# Reading substitutions in a nanobody against a CS domain-containing protein

Target, a CS domain-containing protein from Alveolata (possibly a single domain of it): MMGGKGGGMGGKGGGGGEDKDEVEKAAADGKYHWQQKGEEIQVRFPSETALTKKDVSVKFKRASLQVTVQGVIMLDGALKGTVEVDECTWCLAPGGTELQVMLTKQSEGDWASLMQ

Starting binder, a nanobody (VHH): QVQLQESGGGLVQPGGSLRLSCAASGYGSRPPSMNWVRQAPGEGREWVSGIGARGSFTYYADSVKGRFTIARDNVKNTLYLLMDSLKSDDTAVYYCARFRNAGWEPDPGTYWGQGTQVTVSS

Co-folded model of the target and the binder:
């Protein structure tokens, strides 16, 4: 057994029993990675070119998500569950190296997949 | 109305540590994403760190990764920045901020605190 679980410094940065799935998952098409922790989901879209805010369009709805990067639709469809739209946001990593989309789930519980 | 108040700054020697706090109010029952931004004398503002609404995801500028830790306590409505291994380059006024739009840079609609001075000096 790894023994390092307790060494993850008890309840910080993923403790508190909500970090059962700390492993990030890759989309089958390779376009994004996603990870859920507690009531939050992070979706990452790595970019080979430096992104600016003008390159990105993210549309949040209660049960769907559309992400466009440099005119290309990267995600568009129904989410597995519902989100608190006013708490969802996106950002660019420093240097524009990836788009990060953050979702807040409306309800507790792990999603088996990001999209329906 | 969003109100933000920083505290915990001070004078510290290189290699030292400080813990900044930001008391926040006025954003209702759902806490927003929050950020720390700093401004050194004669420089523009530099985004330092951000944290998701529930505190599960944290983000750091490359210049502070591994040395700074952002955290929040949504019961006390308080944002923290634990700064370890401080360097003279970390000398700045530190602001907590709520950005109105996505991005790790402030925009015209950003809510700012009044700032707390951190001085790292040998």

The site lies mostly on the target's strands, which contribute Gln35, Lys37, Glu40, Ile41, Gln42, Thr89, Trp90, Cys91, Gln100, Met102 and Thr104. Its helices add Lys53 and Glu87, and its loops add Gly3, Gly4, Glu39 and Glu84.

The starting nanobody uses all three binding loops: CDR1 faces target Glu84 and Glu87, CDR2 gathers around target Glu40, and CDR3 runs beside target Trp90. Every effect described here comes from a computed assessment of a predicted structure, and none has been confirmed by experiment. Substitutions are always in the binder and are made on the current lead, initially the starting design.

## 1. Ser56Arg

Q: What does Ser56Arg, a long, positive side chain in CDR2, do?

A: Predicted affinity stays about the same, and the current lead stands. Serine hydrogen-bonds to target Glu40 and the backbone of target Lys37. Arginine trades those side-chain bonds for salt bridges to target Glu39 and Glu108, while keeping the packing and the backbone bond to Glu40. The pose shifts, costing binder Ala53 its bond to Glu40, so gains and losses may cancel.

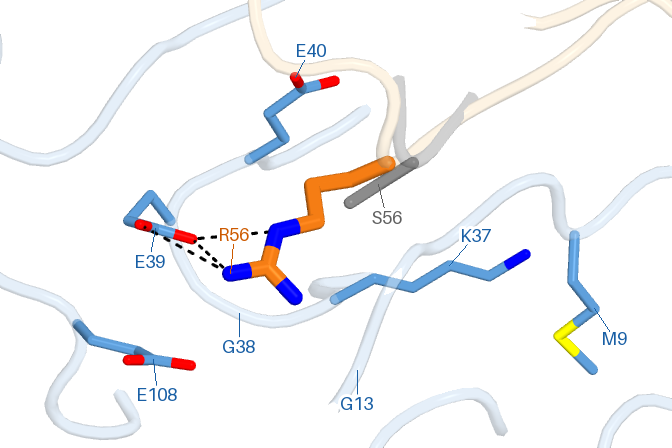
Ser56Arg, with the old side chain gray, the new one orange and target residues, including Lys37, Glu39, Glu40 and Glu108, blue. In every panel, a dashed line is a polar contact in that particular model; some don't hold up in repeat predictions, and the text doesn't count them.

## 2. Gly52Ala/Phe57Leu

Q: How does CDR2 respond to Gly52Ala/Phe57Leu?

A: The modelled interface deteriorates. In the current lead, Gly52 only grazes target Glu40, whereas Phe57 lies across target Gln35, Lys37, Glu40, Ile41 and Gln42. Leucine may cover that surface less well than a flat ring, but the variant cannot be placed reliably and neither substitution is tested alone.

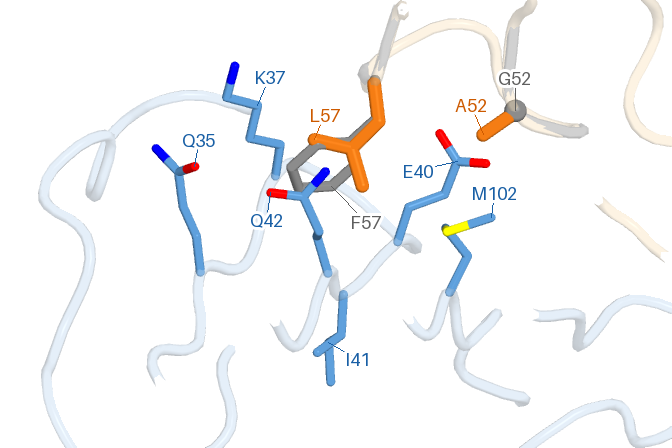
Gly52Ala/Phe57Leu laid onto the earlier pose, near target Gln35, Lys37, Glu40 and Gln42.

## 3. Phe57Tyr

Q: What follows from Phe57Tyr, which adds a hydroxyl to that ring?

A: It is expected to reduce affinity. The pose becomes uncertain, leaving tyrosine's contacts unknown. Perhaps phenylalanine's fit against the target strands leaves no room or partner for a polar tip.

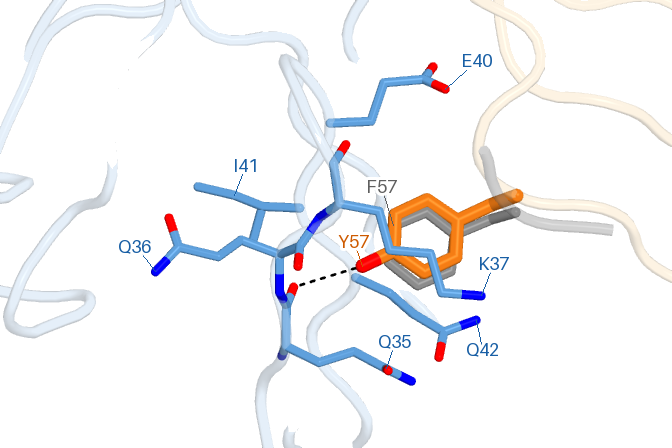
Phe57Tyr beside target Gln35, Lys37, Glu40, Ile41 and Gln42.

## 4. Gly55Glu

Q: What is the effect of Gly55Glu in CDR2?

A: The modelled interface deteriorates sharply, and no dependable pose emerges. Binder Gly55 hydrogen-bonds through its backbone to target Glu40. Glutamate could repel that acid or strain a turn that relies on glycine's flexibility.

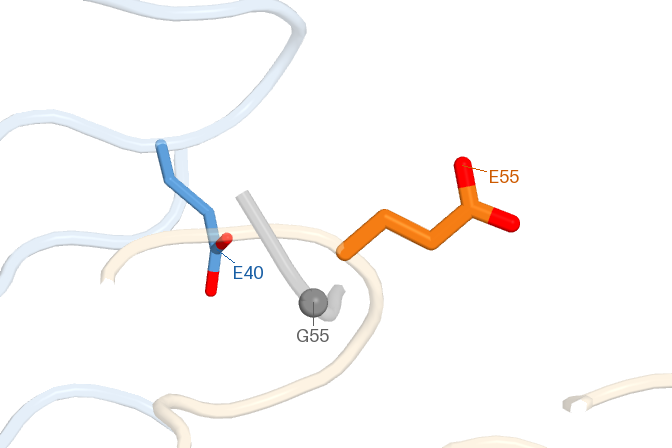
Gly55Glu laid onto the earlier pose, with target Glu40.

## 5. Ala53Asp

Q: How does Ala53Asp, in the same loop, fare?

A: It is expected to reduce affinity greatly. The backbone of binder Ala53 bonds to target Glu40, with target Glu87 nearby. Although the new contacts cannot be established, repulsion between aspartate and these acids is a plausible cause.

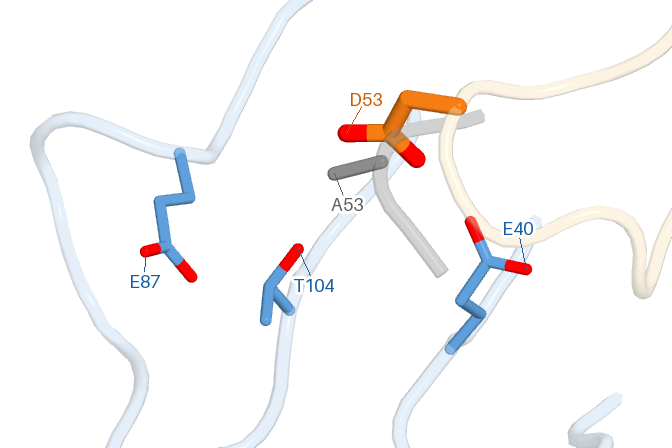
Ala53Asp with target Glu40, Glu87 and Thr104.

## 6. Gly52Asn/Gly103Val

Q: What happens when Gly52Asn/Gly103Val replaces glycines in CDR2 and CDR3?

A: A large deterioration of the modelled interface follows, with no trustworthy placement. Binder Gly52 sits beside target Glu40, and binder Gly103 pairs its backbone with that of target Trp90. Either larger residue might crowd or reshape its loop, and their effects cannot be separated.

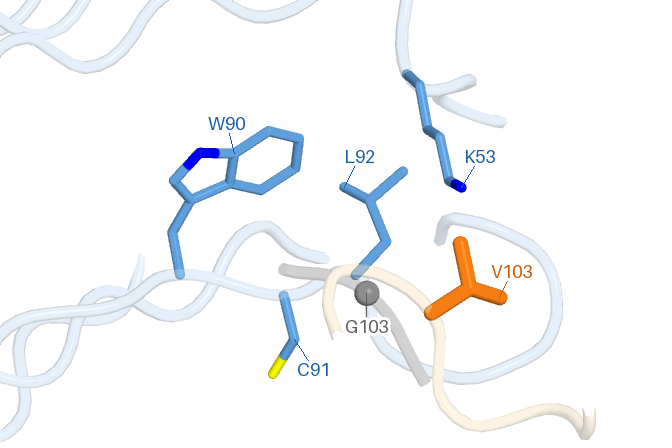
Gly103Val near target Lys53, Trp90, Cys91 and Leu92.

## 7. Ser56Gly/Trp104Ser

Q: What comes of Ser56Gly/Trp104Ser, which puts smaller residues in CDR2 and CDR3?

A: The pair is expected to reduce affinity. It removes the serine hydroxyl that bonds to target Lys37 and Glu40, along with the tryptophan that rests on target Cys91 and Leu92 and bonds to the latter's backbone. Either loss could matter, and the new pose is too uncertain to say more.

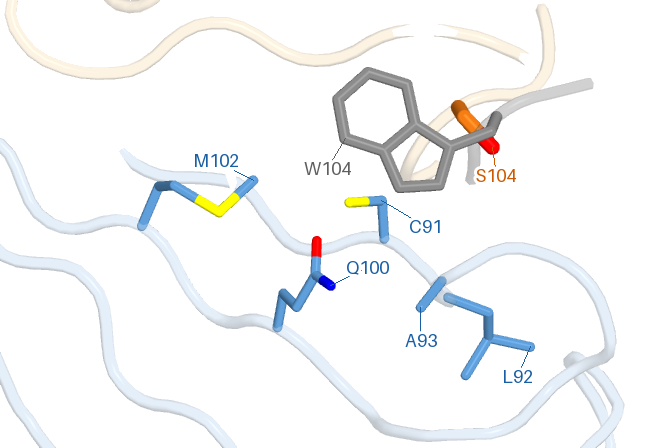
Trp104Ser with target Cys91, Leu92, Ala93, Gln100 and Met102.

## 8. Gly103Ala

Q: What does the added methyl group of Gly103Ala do in CDR3?

A: The modelled interface is about as good as before, and the substitution is not kept. Glycine's backbone bond to target Trp90 gives way to faint contact with target Lys53, Trp90 and Cys91. That particular bond therefore seems dispensable here.

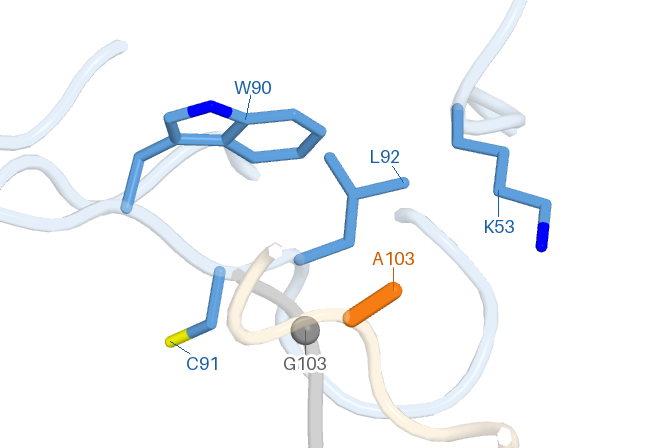
Gly103Ala beside target Lys53, Trp90, Cys91 and Leu92.

## 9. Phe57Asn/Ala102Met/Glu105Asp

Q: How does Phe57Asn/Ala102Met/Glu105Asp, spanning CDR2 and CDR3, compare with the current lead?

A: It is expected to reduce affinity steeply, and its pose is unresolved. Before the change, binder Ala102 rests on target Trp90 and binder Glu105 skims target Lys53. Trading the broad Phe57 ring for a small amide is a likely contributor, though the CDR3 substitutions may share the blame.

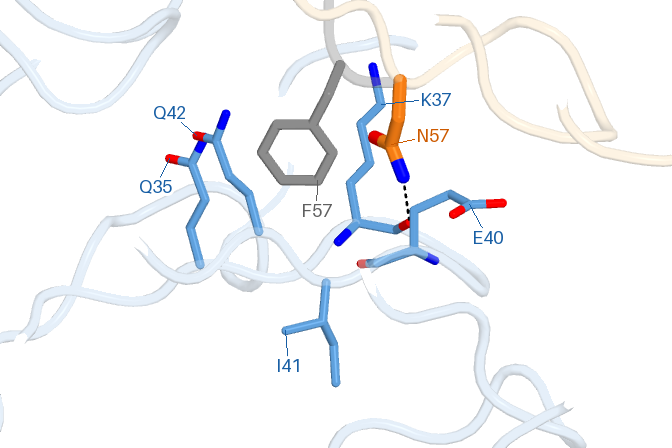
Phe57Asn with target Gln35, Lys37, Glu40, Ile41 and Gln42.

## 10. Ser56Asn/Phe57Tyr/Ala102Arg

Q: What results from Ser56Asn/Phe57Tyr/Ala102Arg in those same loops?

A: The modelled interface deteriorates. The original residues meet the target around Lys37, Glu40 and Trp90, but their replacements cannot be located with confidence. Phe57Tyr is unfavorable alone and could account for the result; its companions do not rescue it.

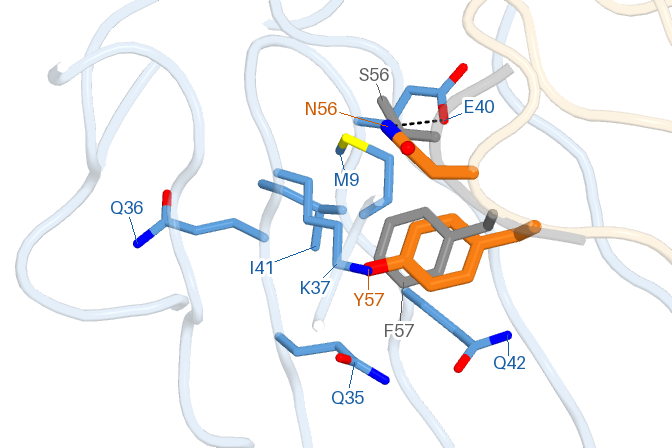
Ser56Asn and Phe57Tyr near target Gln35, Lys37, Glu40 and Gln42.

## 11. Tyr59Glu

Q: What does Tyr59Glu do at the end of CDR2?

A: This substitution is expected to reduce affinity. Tyrosine hydrogen-bonds to target Gln42 and lies against target Met102, while glutamate only brushes target Gln100. Binder Gly103 also loses its bond to target Trp90. The spot appears to suit a ring with a polar tip, able to serve both nonpolar and polar neighbors.

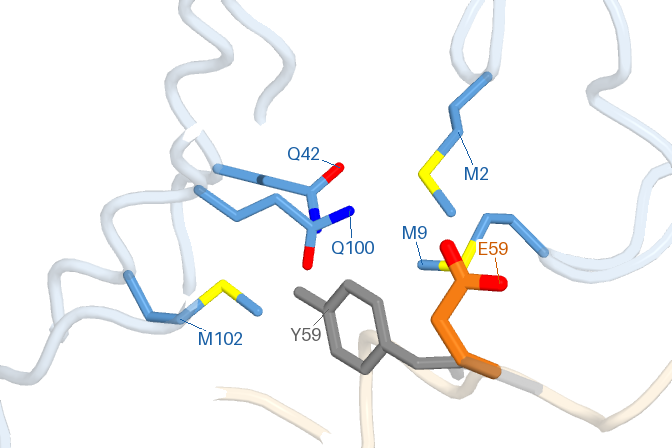
Tyr59Glu with target Gln42, Gln100 and Met102.

## 12. Phe57Gln/Gly103Tyr/Trp104Met

Q: What if Phe57Gln/Gly103Tyr/Trp104Met redistributes the aromatic residues of CDR2 and CDR3?

A: The modelled interface deteriorates severely, leaving no credible pose. The binder gives up the rings that cover the target around Ile41 and Cys91, and gains bulk where glycine approaches target Trp90. Lost packing and crowding are both possible, and no single substitution can be blamed.

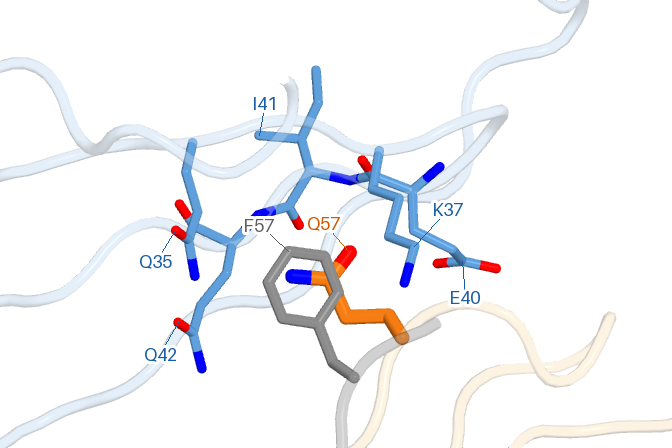
Phe57Gln beside target Gln35, Lys37, Glu40, Ile41 and Gln42.

## 13. Pro31Arg

Q: How does Pro31Arg in CDR1 affect the design?

A: It is expected to enhance affinity, and this design becomes the current lead. Both proline and arginine only graze target Glu87, so direct contact does not explain the gain. The pose shifts: binder Arg30 gains a salt bridge to target Asp86 but loses packing against target Glu84 and Glu87, and binder Tyr59 settles against target Gln42. Removing proline's constraint or adding positive charge near these acids may help.

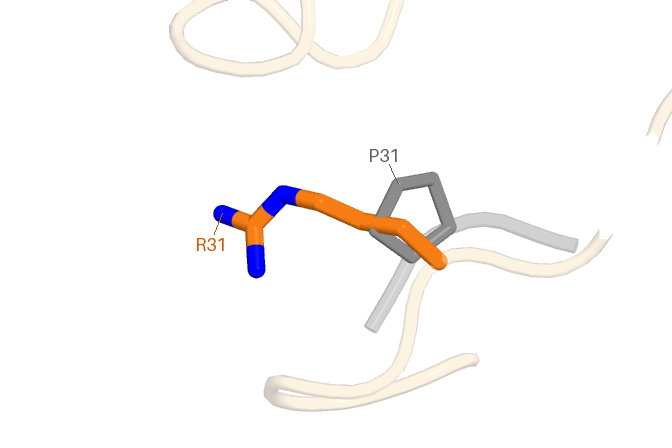
Pro31Arg, with no target residue near enough to be drawn.

## 14. Gly52Ser/Gly109Asp

Q: With Arg31 in place, what does Gly52Ser/Gly109Asp do in CDR2 and CDR3?

A: The modelled interface improves, and both substitutions join the current lead. Binder Ser52 hydrogen-bonds to target Glu40, which glycine hardly reaches; a short hydroxyl side chain is a natural partner for a carboxylate. Binder position 109 has no persistent target contact before or after. Serine is thus the likelier cause, although it is not tested alone.

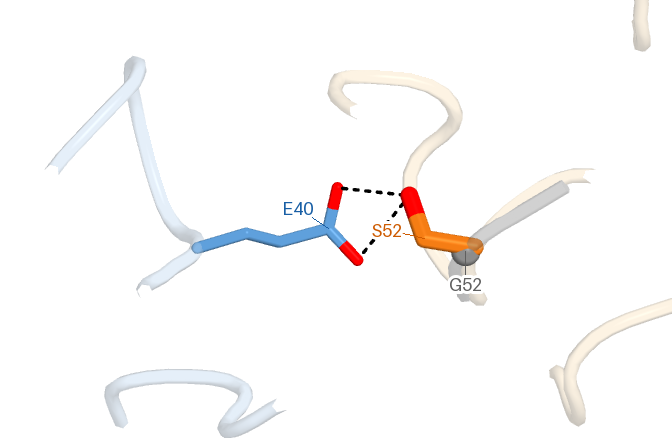
Gly52Ser next to target Glu40.

## 15. Ser52Arg/Arg54Leu/Thr58Arg

Q: What happens when Ser52Arg/Arg54Leu/Thr58Arg rearranges the charges of CDR2?

A: The combination is expected to reduce affinity. Binder Arg52 exchanges serine's bond to target Glu40 for a bond to the target Ile41 backbone and packing against target Met102. Binder Leu54 keeps the backbone bond to Glu40 but loses the salt bridges to target Glu39 and Glu87. Position 58, previously out of contact, merely skims target Gly10 and Gly11.

The pose also shifts, separating binder Ala53 from target Glu87 and breaking the bond from binder Gly103 to target Trp90. Where positive charge sits may matter more than how much there is.

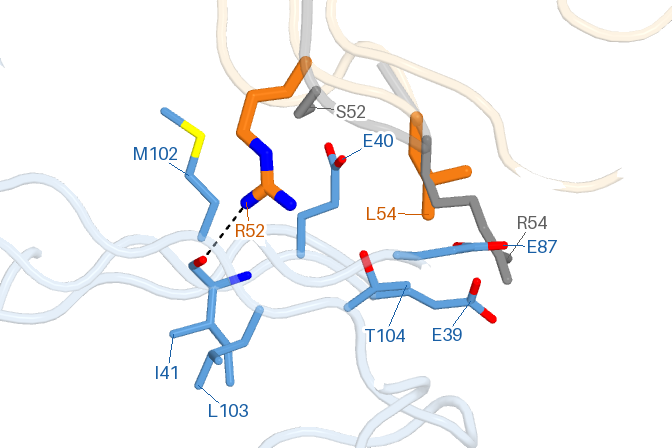
Ser52Arg and Arg54Leu among target Glu39, Glu40, Ile41, Glu87 and Met102.

## 16. Ser33Asp

Q: What is the result of Ser33Asp in CDR1?

A: The modelled interface deteriorates. Serine lightly touches target Thr89, and aspartate adds only marginal contact with target Met102. As the pose moves, binder Phe57 gains packing against Met102 while binder Tyr59 loses it against target Gln42. The contacts give no clear explanation, though a charge without a partner could be costly here.

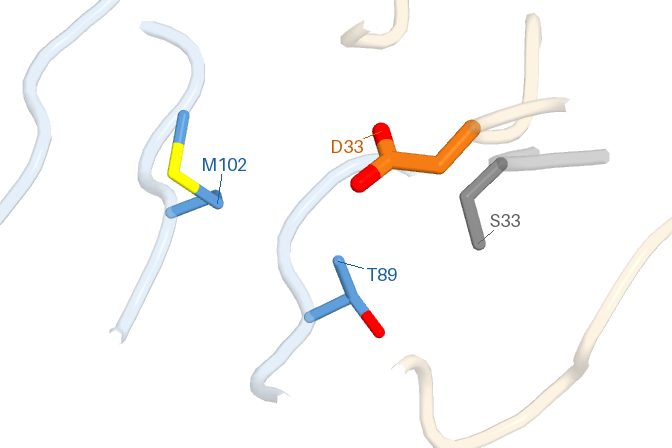
Ser33Asp with target Thr89 and Met102.

## 17. Arg31Tyr/Ser33Ala/Ala102Gly

Q: How does Arg31Tyr/Ser33Ala/Ala102Gly, across CDR1 and CDR3, turn out?

A: It is expected to enhance affinity, and all three substitutions pass into the current lead. Binder Gly102 pairs its backbone with that of target Trp90, replacing alanine's packing. Binder Tyr31 loses arginine's faint target contact, and Ala33 brushes target Thr89 as serine does. In the shifted pose, binder Arg30 again rests against target Glu87. Glycine may let CDR3 approach the target strand more closely, but the credit belongs to the set.

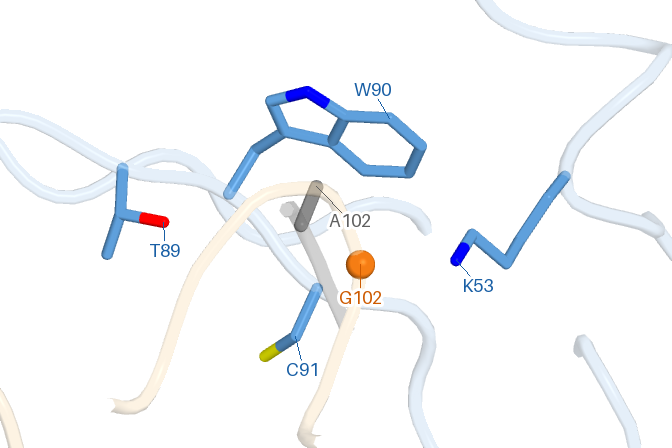
Ala102Gly near target Lys53, Thr89, Trp90 and Cys91.

## 18. Ala33Ile/Ser56Gly

Q: What does Ala33Ile/Ser56Gly do by adding bulk in CDR1 and removing it in CDR2?

A: The modelled interface deteriorates. Binder Ile33 now presses against target Thr89, but Gly56 retains only the backbone bond to target Glu40, losing serine's packing and side-chain bonds with target Lys37 and Glu40. The pose shifts, and binder Tyr59 loses packing against target Gln42. Both designs containing Ser56Gly fare worse, which casts suspicion on it without isolating it.

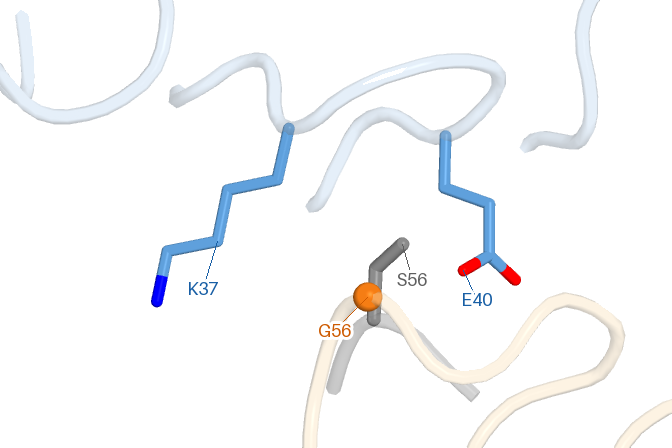
Ser56Gly beside target Lys37 and Glu40.

## 19. Ser56His

Q: What does the imidazole ring of Ser56His do in CDR2?

A: Expected affinity is essentially unchanged, so the current lead keeps serine. Histidine preserves the packing against target Lys37 and Glu40 and the backbone bond to Glu40, and replaces serine's side-chain bonds with a bond to target Glu39. The pose shifts, and binder Arg30 loses packing against target Glu87. As with Ser56Arg, the exchange appears even.

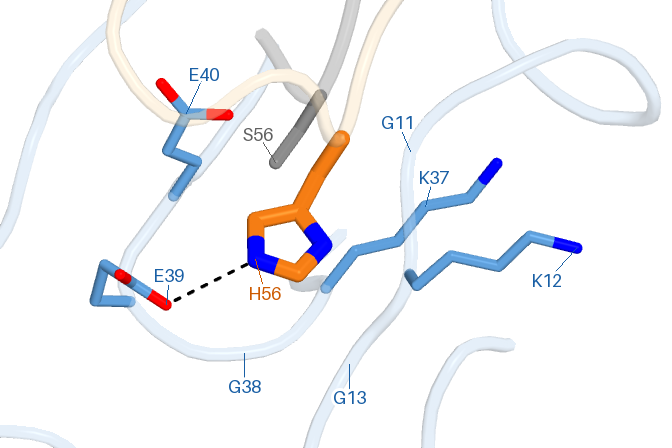
Ser56His with target Lys37, Gly38, Glu39 and Glu40.

## The resulting nanobody

The best design overall is design 17: QVQLQESGGGLVQPGGSLRLSCAASGYGSRYPAMNWVRQAPGEGREWVSGISARGSFTYYADSVKGRFTIARDNVKNTLYLLMDSLKSDDTAVYYCARFRNGGWEPDPDTYWGQGTQVTVSS

It differs from the start by Pro31Tyr/Ser33Ala/Gly52Ser/Ala102Gly/Gly109Asp. Its modelled interface is greatly improved and is predicted with confidence.

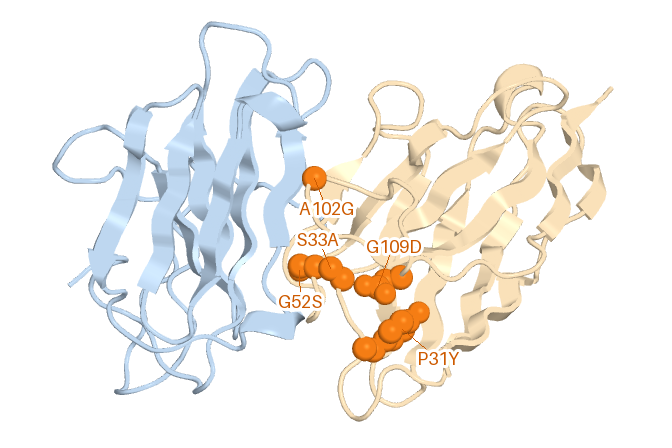
The whole final complex, with the target pale blue, the binder pale orange and side chains that differ from the start as orange spheres.

## What this target wants from a binder

The predictions favor a CDR2 that surrounds target Glu40 with hydrogen bonds, from the side chains of Ser52 and Ser56 and the backbone of residues 53 to 56. They favor positive charge at binder position 54, where arginine bridges target Glu39 and Glu87, phenylalanine at 57 to cover the strands, and tyrosine at 59 to engage target Gln42 and Met102. Binder position 56 is more permissive, accepting arginine or histidine without gain.

In CDR1, Arg30 meets target Glu84 and Glu87, and the favored designs have a small, neutral residue at 33 and no proline at 31. In the final CDR3, Phe99 rests on target Cys91 and Met102, the Asn101 backbone bonds to target Lys53, and Gly102 pairs with the backbone of target Trp90. Binder positions 30, 99 and 101 are never varied, so their roles rest on modelled contacts alone.

The predictions disfavor acidic residues at binder positions 33, 53, 55 and 59, most strongly at 53 and 55 beside target Glu40, and even the modest change to tyrosine at 57. On the weaker evidence of combined substitutions, they also argue against other replacements of Phe57, glycine at 56, bulk at 103, and the loss of Arg54 or Trp104.